How can a small protein grip a surface that mixes exposed strand backbone, hydrophobic side chains and charges of both signs? Polar groups give up water when they are buried and need new partners, while nonpolar groups need close-fitting cover. Here that surface belongs to a helix-turn-helix transcriptional regulator from Actinomycetota, and the binder is a 63-residue minibinder. All structures and binding outcomes below are computed predictions, not measurements.

Target sequence: MPTIPDYDAPEILVVSAREQLRAMADDVRSAIISLLRERAFSTQQLARELDMPKGTVGHHVKVLESAGLIHVVRTRQVRAITEKFYGRTAKLFLYEAEDPADARAIGATMLRRAAHESERSPEATGFGQSRASLSKDDAARFERRLKRLQEDFRAAETADGVPYALVTGMYVRPDA

Starting binder: SGYFVLEQDGNIGWFPYDDPELLKSLYRWVASFAERVGADPELAKYALDLIQKHIEEAEEALQ

Here is the predicted structure of the unmutated complex.
Amino acid sequence: MPTIPDYDAPEILVVSAREQLRAMADDVRSAIISLLRERAFSTQQLARELDMPKGTVGHHVKVLESAGLIHVVRTRQVRAITEKFYGRTAKLFLYEAEDPADARAIGATMLRRAAHESERSPEATGFGQSRASLSKDDAARFERRLKRLQEDFRAAETADGVPYALVTGMYVRPDA
Amino acid sequence: SGYFVLEQDGNIGWFPYDDPELLKSLYRWVASFAERVGADPELAKYALDLIQKHIEEAEEALQ
């Protein structure tokens, strides 16, 4: 059974504002978004999960909220204080990215998160890197094969399965 | 220029506007997601129509 978060959100949100893309291109904010996939968190709870000062996390929460990527989904009264719990504004974000630099920044953030996650894996990680000079046509064919592999991986999801992550990426190497 | 997609379960992908086969892969992803979660048909239609428009533009640019 797929994981259902403990709060309501619209299923799909199309986003095109550059501020929203830039809000995503940060290691801490990406980690916050990842934590919110399963349940809502308060700033204090996020700070504990991230092992970071509440003030620092509060700043990142404000940036995400101002960008419309998270919002308060419920509150709890704790004596004189209203504790706010945040959740994602959507279950799937579809971002229209016009500037390739923004896409590269998000991609780099994703790869750094994957590196940190794989270091915590309970099993050995079978990572590899290959370098080759390719024609444009061959590169396009490999990119399509990688996308199909990712698609097949997602389609193989099963409720009783072991939680794997599959990270792929092909890029033009900077000047050799 | 392209689409970046981030799904609740942590799935992430990048799809450039200039390759119609990659955009079709994105279309299948969003359509499959919408079916899986029982998405509001209007939200799903908006997203899929947008992707379809880019597919058509990419195919025209190859002619």
């Amino acid at each position: 059974m797929p994981t259902i978060p403990d709060y309501d959100a619209p299923e799909i949100l199309v986003v095109s504002a550059r501020e929203q893309l830039r809000a995503m291109a940060d290691d801490v904010r990406s980690a916050i978004i990842s934590l919110l996939r399963e349940r809502a968190f308060s700033t204090q709870q996020l700070a504990r999960e991230l092992d970071m000062p509440k003030g620092t996390v509060g700043h990142h929460v404000k940036v995400l909220e101002s960008a419309g990527l998270i919002h308060v989904v419920r509150t709890r009264q704790v004596r004189a204080i209203t504790e706010k719990f945040y959740g994602r504004t959507a279950k799937l974000f579809l971002y229209e990215a016009e500037d390739p630099a923004d896409a590269r920044a998000i991609g780099a953030t994703m790869l750094r998160r994957a590196a940190h996650e794989s270091e915590r894996s309970p099993e050995a990680t079978g990572f590899g890197q290959s370098r080759a000079s390719l024609s444009k046509d061959d590169a396009a064919r490999f990119e399509r094969r990688l996308k199909r592999l990712q698609e097949d991986f997602r389609a193989a999801e099963t409720a009783d399965g072991v939680p794997y992550a599959l990270v792929t990426g092909m890029y033009v190497r900077p000047d050799a | 220029s392209g689409y970046f997609v981030l799904e609740q379960d942590g799935n992430i992908g990048w799809f450039p506007y200039d390759d119609p086969e990659l955009l079709k892969s994105l279309y299948r992803w969003v359509a499959s997601f919408a079916e899986r979660v029982g998405a509001d048909p209007e939200l799903a239609k908006y997203a899929l129509d947008l992707i379809q428009k880019h597919i058509e533009e990419a195919e025209e640019a190859l002619q």

Each trial alters the working design, the best binder so far, and is compared with it. Changes always refer to binder residues.

## Trial 1: A47V

Binder A47, in helix 2, only grazes target I12, V14 and L94. What does the larger side chain of A47V do?

Prediction: The effect is neutral, and the working design stands. V47 packs against target I12, but contacts elsewhere with target P5, E11 and V14 disappear, perhaps cancelling the gain.

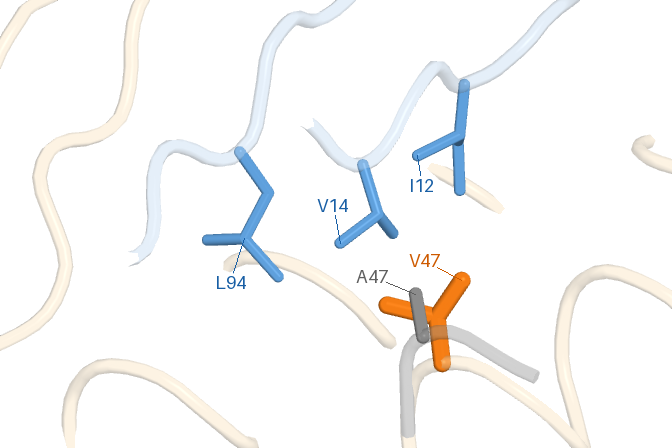
A47V near target I12, V14 and L94, with the old side chain gray, the new one orange and target residues blue. These views use one predicted model apiece and draw its polar contacts as dashes; only those that persist from model to model count as bonds in the text.

## Trial 2: D40N

Binder loop residue D40 lies just within reach of target E11. Does removing its charge with D40N matter?

Prediction: There is no appreciable effect, so D40 stays. N40 makes a backbone hydrogen bond to target E11. Any repulsion between the two acids is probably too weak for its removal to count.

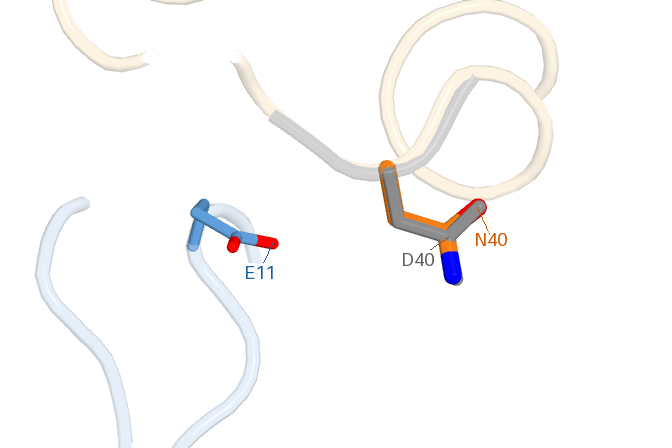
D40N beside target E11.

## Trial 3: S1M/Q8E

The binder's terminal S1 brushes target A97, E98 and P100. Its Q8, in strand 1, contacts target P5 and K91 and hydrogen-bonds to the backbones of T3 and K91. How does S1M/Q8E fare?

Prediction: The pair has a neutral effect and is not kept. M1 rests against target E98. E8 retains the target K91 contacts and trades the others for a backbone hydrogen bond to target R37, apparently an even exchange.

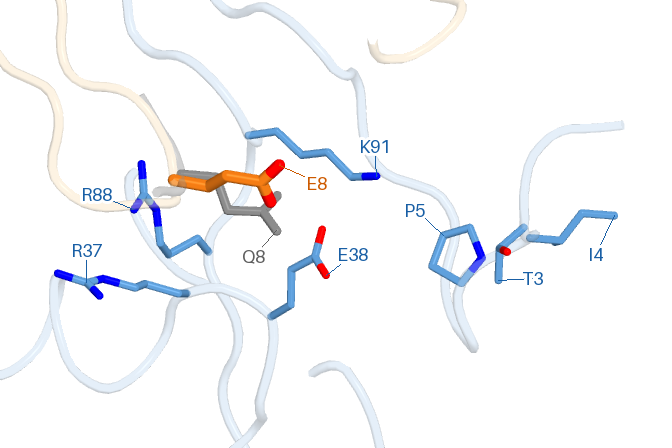
Q8E among target T3, P5, R37 and K91.

## Trial 4: I12E

Binder I12, in strand 2, lies against target M110. What happens when I12E puts an acid there?

Prediction: The effect is strongly positive, and I12E joins the working design. E12 keeps the contact with target M110 and adds a salt bridge to target R113. Glutamate likely suits both neighbours, offering a nonpolar stem and a charged tip.

The strand pairing, or register, also shifts: binder Y3 replaces G2 as the backbone partner of target A97, leaving target L94 and E96 for P100 and A103.

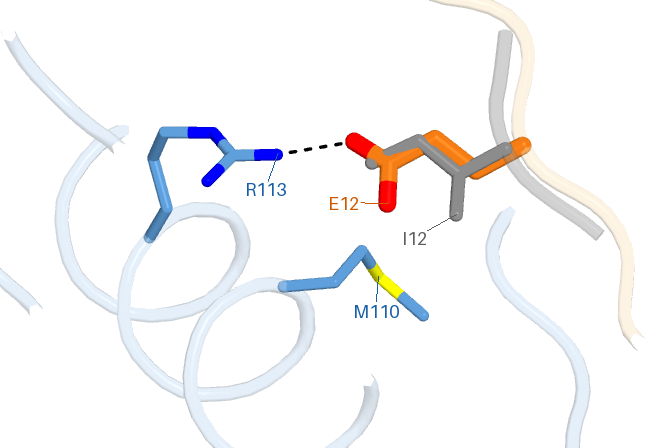
I12E with target M110 and R113.

## Trial 5: Y3F/I51E

Binder Y3, in strand 1, pairs with target A97 and touches P100 and A103. Binder I51, in helix 2, covers target L94. What follows from Y3F/I51E?

Prediction: A large negative effect leaves the working design unchanged. The pose shifts, F3 lands on target L94 and E96, and the starting register returns. E51 has no stable target contact. Losing the tyrosine hydroxyl or placing charge near a leucine could be responsible, and this trial cannot separate them.

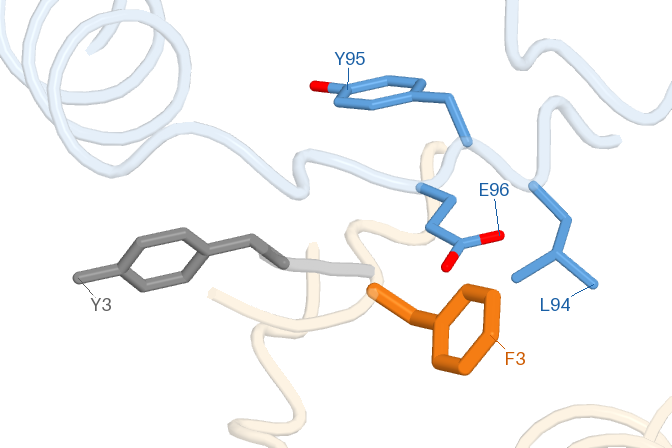
Y3F near target L94, Y95 and E96, with the old binder overlaid on the new pose.

## Trial 6: F33Y

Binder F33, in helix 1, nestles against target E11, I12 and L92. What does the hydroxyl of F33Y contribute?

Prediction: Its effect is neutral, and F33 stays. Y33 keeps that packing and hydrogen-bonds to the backbone of target E11. Binder D9 meanwhile loses its bonds to target T3 and R37, which may offset the addition.

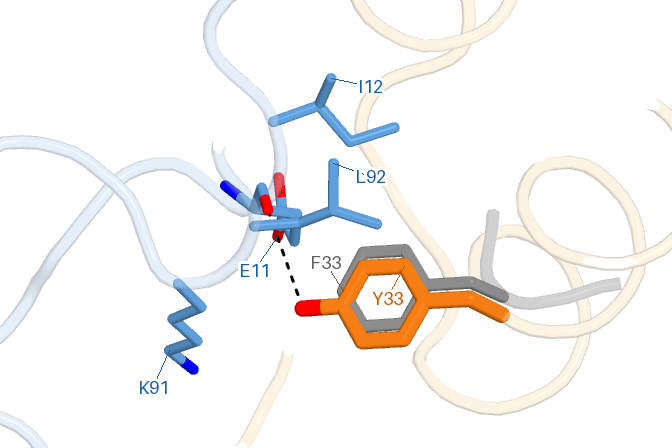
F33Y against target E11, I12, K91 and L92.

## Trial 7: E7L

Binder E7, in strand 1, forms a salt bridge with target R88 and pairs with the backbone of target F93. How does the nonpolar replacement E7L compare?

Prediction: The effect is strongly negative, so E7 is retained. L7 touches target L92 but makes neither bond, and target A97 pairs with binder G2 again. The salt bridge plausibly helps position the strand.

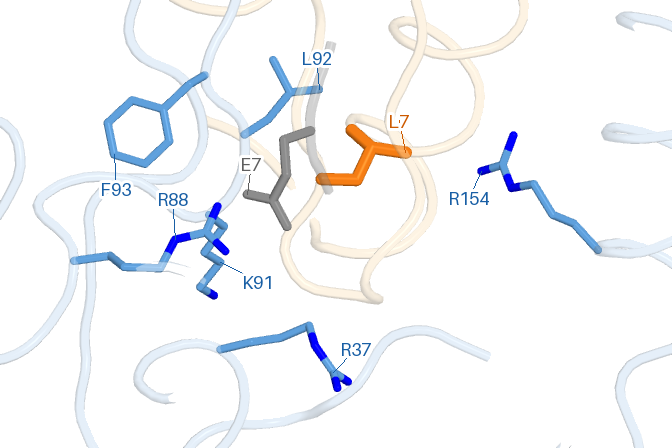
E7L near target R88, L92 and F93.

## Trial 8: L6M

Binder L6, in strand 1, sits on target L92 and L94. Does the more flexible chain of L6M make a difference?

Prediction: The effect is negligible, and L6 stays. M6 contacts the same two leucines, suggesting that either hydrophobic side chain can cover them.

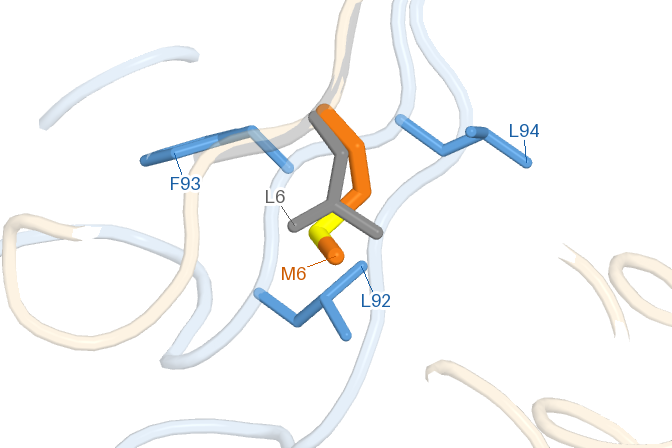
L6M over target L92, F93 and L94.

## Trial 9: Q8R/E12L

Binder Q8 now touches target L92, while binder E12 contacts target M110 and bridges to R113. What does Q8R/E12L do across the two strands?

Prediction: Together the changes have a large negative effect and are discarded. R8 contacts target R37 and K91, pairing with the latter's backbone. L12 keeps target M110 but loses the salt bridge, and target A97 returns to binder G2. Both changes make the binder more positive near basic target residues, so either could contribute.

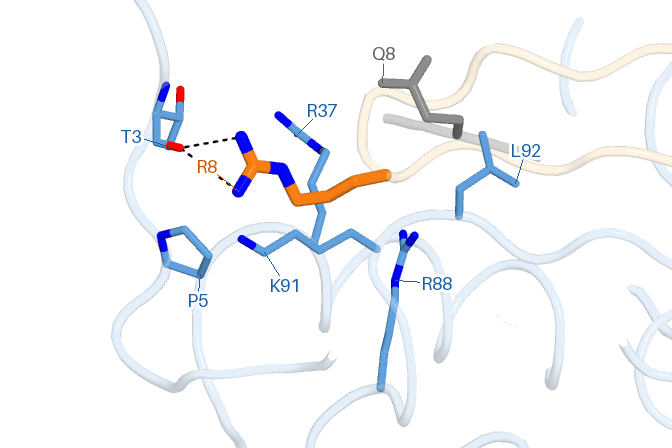
Q8R among target R37, R88, K91 and L92.

## Trial 10: R28L/L50E

Binder R28, in helix 1, forms a salt bridge with target E151, and binder L50, in helix 2, leans on target E96. What comes of R28L/L50E?

Prediction: The net effect is neutral, and neither change is kept. L28 has no lasting target contact, and E50 lies against target E96 despite their like charges. New hydrogen bonds, from binder Y17 to target A97 and binder S25 to target E151, may compensate.

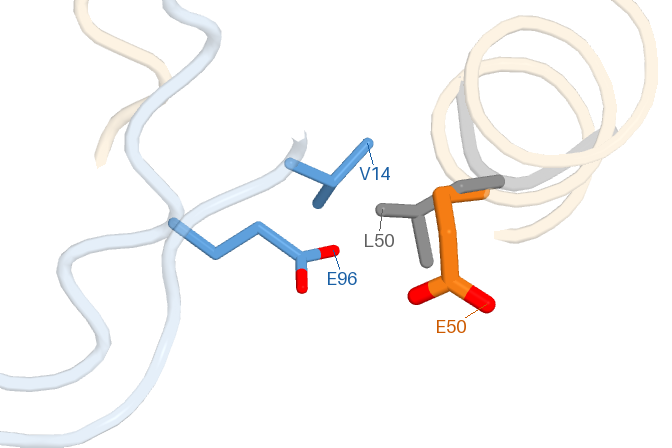
L50E beside target V14 and E96.

## Trial 11: W14M

Binder W14, in strand 2, meets target A103 and G107, and its backbone hydrogen-bonds to target K147. What if W14M replaces the rings with a slender chain?

Prediction: The effect is positive, and W14M is carried forward. M14 keeps the target A103 contact and K147 bond but no longer touches G107. Methionine may fit more easily against this helix, though the contacts alone do not explain the gain.

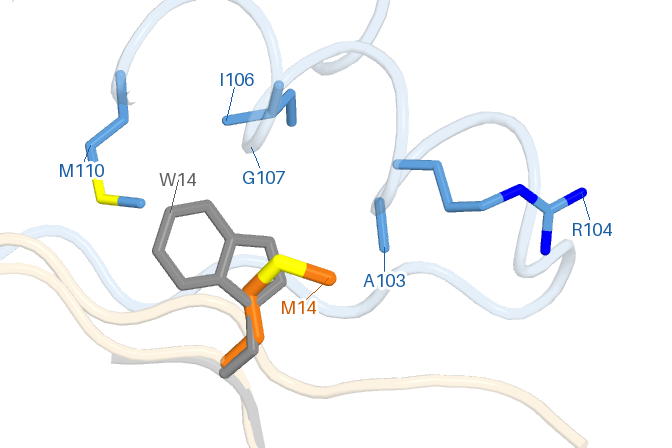
W14M facing target A103, I106, G107 and M110.

## Trial 12: F33Y

With M14 in place, binder F33 still contacts target E11, I12 and L92. How does F33Y behave in this setting?

Prediction: Again the effect is neutral, and F33 remains. Y33 preserves the packing and bonds to the backbone of target E11, while binder Y17 bonds to that of target A97. These hydrogen bonds may merely replace ones made with water.

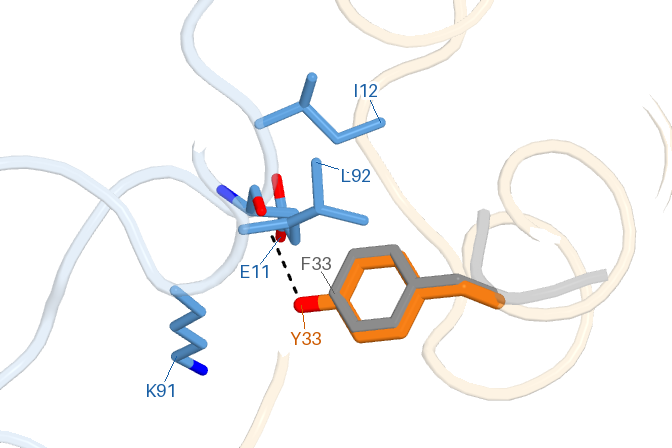
F33Y with target E11, I12, K91 and L92.

## Trial 13: Y17F/Y46K

Binder Y17, in a loop, touches target E98, and binder Y46, in helix 2, touches target V14. What is the result of Y17F/Y46K?

Prediction: A positive effect brings both changes into the working design. F17 spreads across target E96, A97 and E98, K46 still contacts target V14, and binder H54 gains a hydrogen bond to target E96. Broader ring packing or a positive charge near an acidic patch could help, but neither change is tested alone.

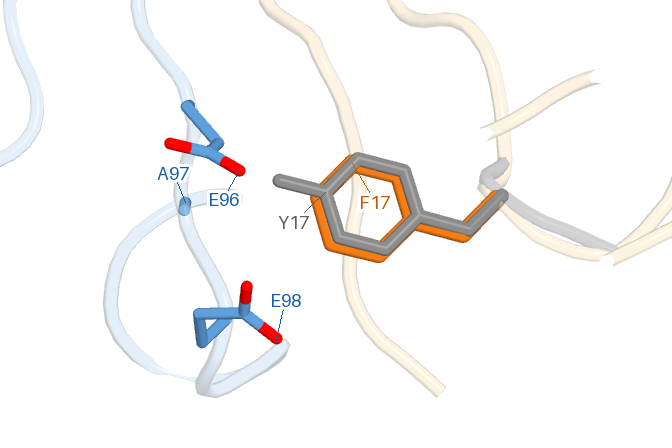
Y17F along target E96, A97 and E98.

## Trial 14: L6K

Binder L6 covers target L92 and L94 from strand 1. What does the long, charged side chain of L6K do there?

Prediction: Its effect is strongly negative, and L6 is retained. K6 instead contacts target M24 and I33 and pairs with the backbone of target F93. Binder Y3 loses target A97, P100 and A103. Since methionine is tolerated here, the likely problem is burying charge against the leucines.

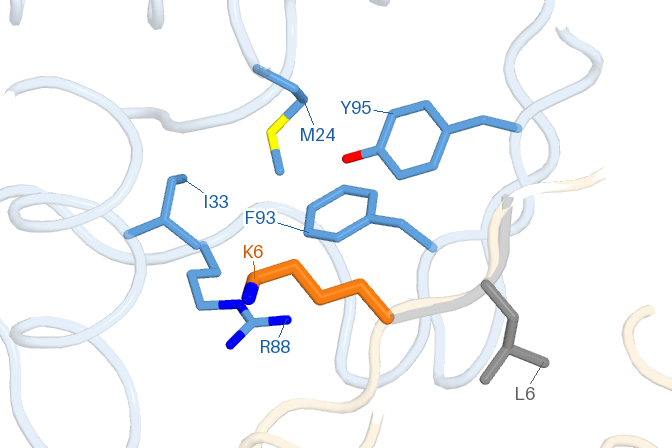
L6K near target M24, I33 and F93, with the old binder overlaid on the new pose.

## Trial 15: K53H

Binder K53, in helix 2, makes no consistent contact with the target. Does K53H alter the picture?

Prediction: The effect is neutral, so K53 stays. H53 also lacks a regular partner, suggesting that this position contributes little to the interface.

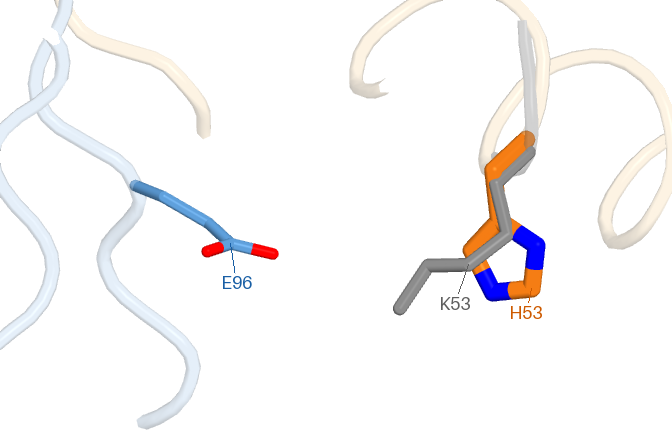
K53H with target E96.

## Trial 16: A39F

Binder loop residue A39 rests on target E11. How does adding a ring with A39F play out?

Prediction: The effect is negative, and A39 is kept. F39 still touches target E11, and binder F33 gains target K91, but binder D40 loses its backbone hydrogen bond to E11. The bulkier residue may displace the loop.

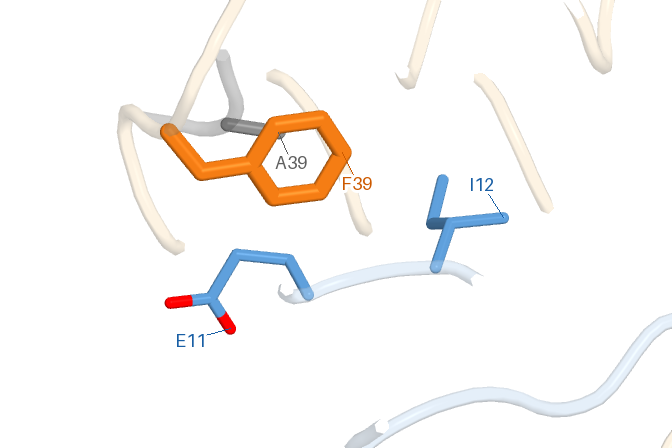
A39F beside target E11 and I12.

## Trial 17: Q8R

Binder Q8, in strand 1, contacts target L92. What does Q8R do by itself?

Prediction: It has a large negative effect and is dropped. R8 still touches target L92. Despite some new contacts elsewhere, binder L6 loses target L94 and binder F33 loses target E11. Repulsion from target R37, R88 and K91 is a plausible cause, consistent with glutamate being tolerated in trial 3, albeit in the earlier register.

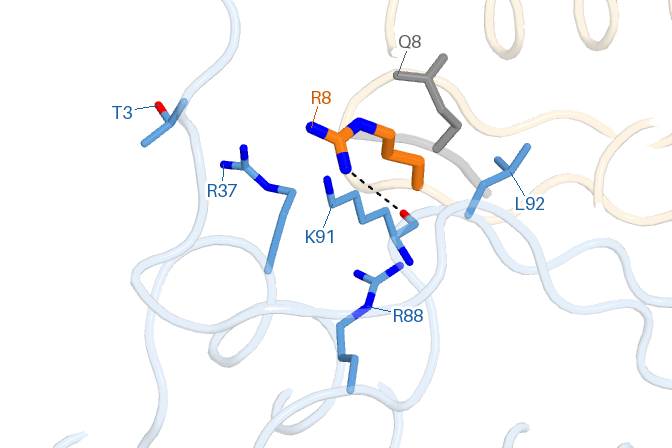
Q8R near target R37, R88, K91 and L92.

## Trial 18: A44R

Binder A44, in helix 2, has only glancing contact with target I12. What does the much longer side chain of A44R bring?

Prediction: No clear effect emerges, and A44 stays. R44 hardly engages target I12 either, so its extra length probably extends into solvent.

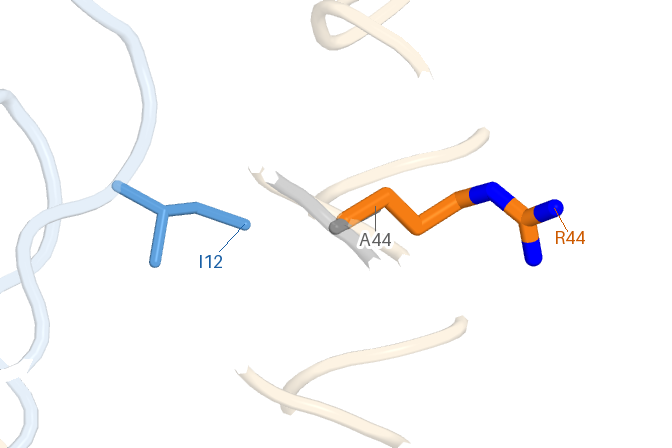
A44R near target I12.

## Trial 19: E7L

Binder E7 still bridges to target R88 and pairs with target F93. How does E7L fare now that the binder carries M14, F17 and K46?

Prediction: The effect is again strongly negative, and E7 remains. L7 exchanges both bonds for contact with target L92. The repeated result suggests that nonpolar packing cannot replace this polar anchor.

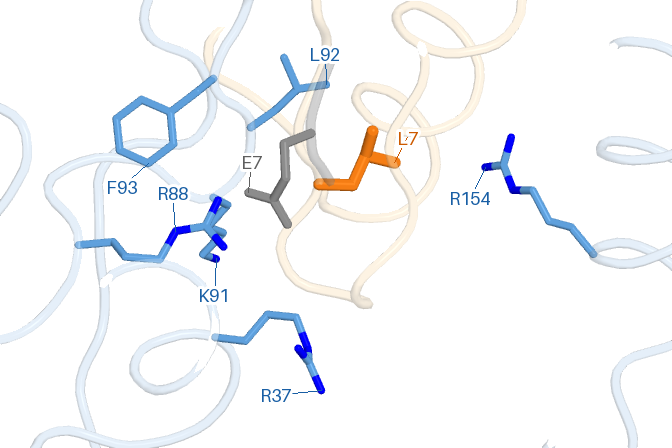
E7L among target R88, K91, L92 and F93.

## The resulting design

The best design carries I12E/W14M/Y17F/Y46K. Its predicted improvement over the start is large, and its interface is modelled with confidence.

Final binder: SGYFVLEQDGNEGMFPFDDPELLKSLYRWVASFAERVGADPELAKKALDLIQKHIEEAEEALQ

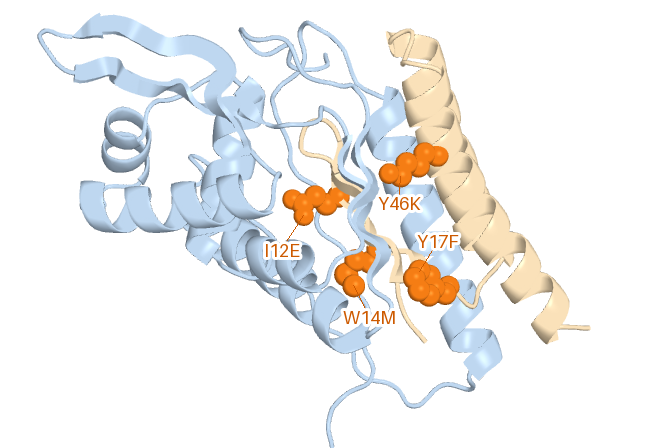
The whole final complex, with the target pale blue, the binder pale orange and side chains that differ from the start as orange spheres.

## What this target wants

The predictions favor a strand whose backbone pairs binder Y3, V5 and E7 with target A97, Y95 and F93. Acids at binder positions 7 and 12 meet target R88 and R113. A hydrophobic residue at binder position 6, leucine or methionine, covers target L92 and L94 alongside binder F4, L26, I51 and an aromatic ring at position 33.

Around that core, they favor methionine over tryptophan at binder position 14, F17 and K46 taken together, and a small residue at position 39. The changes tried at binder positions 40, 44, 47 and 53 offer no predicted benefit.

The predictions argue against leucine at binder position 7, lysine at 6, arginine at 8, a bulky ring at 39 and the Y3F/I51E combination. Several of these disturb pairing further along the strand, so the favored side chains are those that suit their immediate neighbours while preserving the register.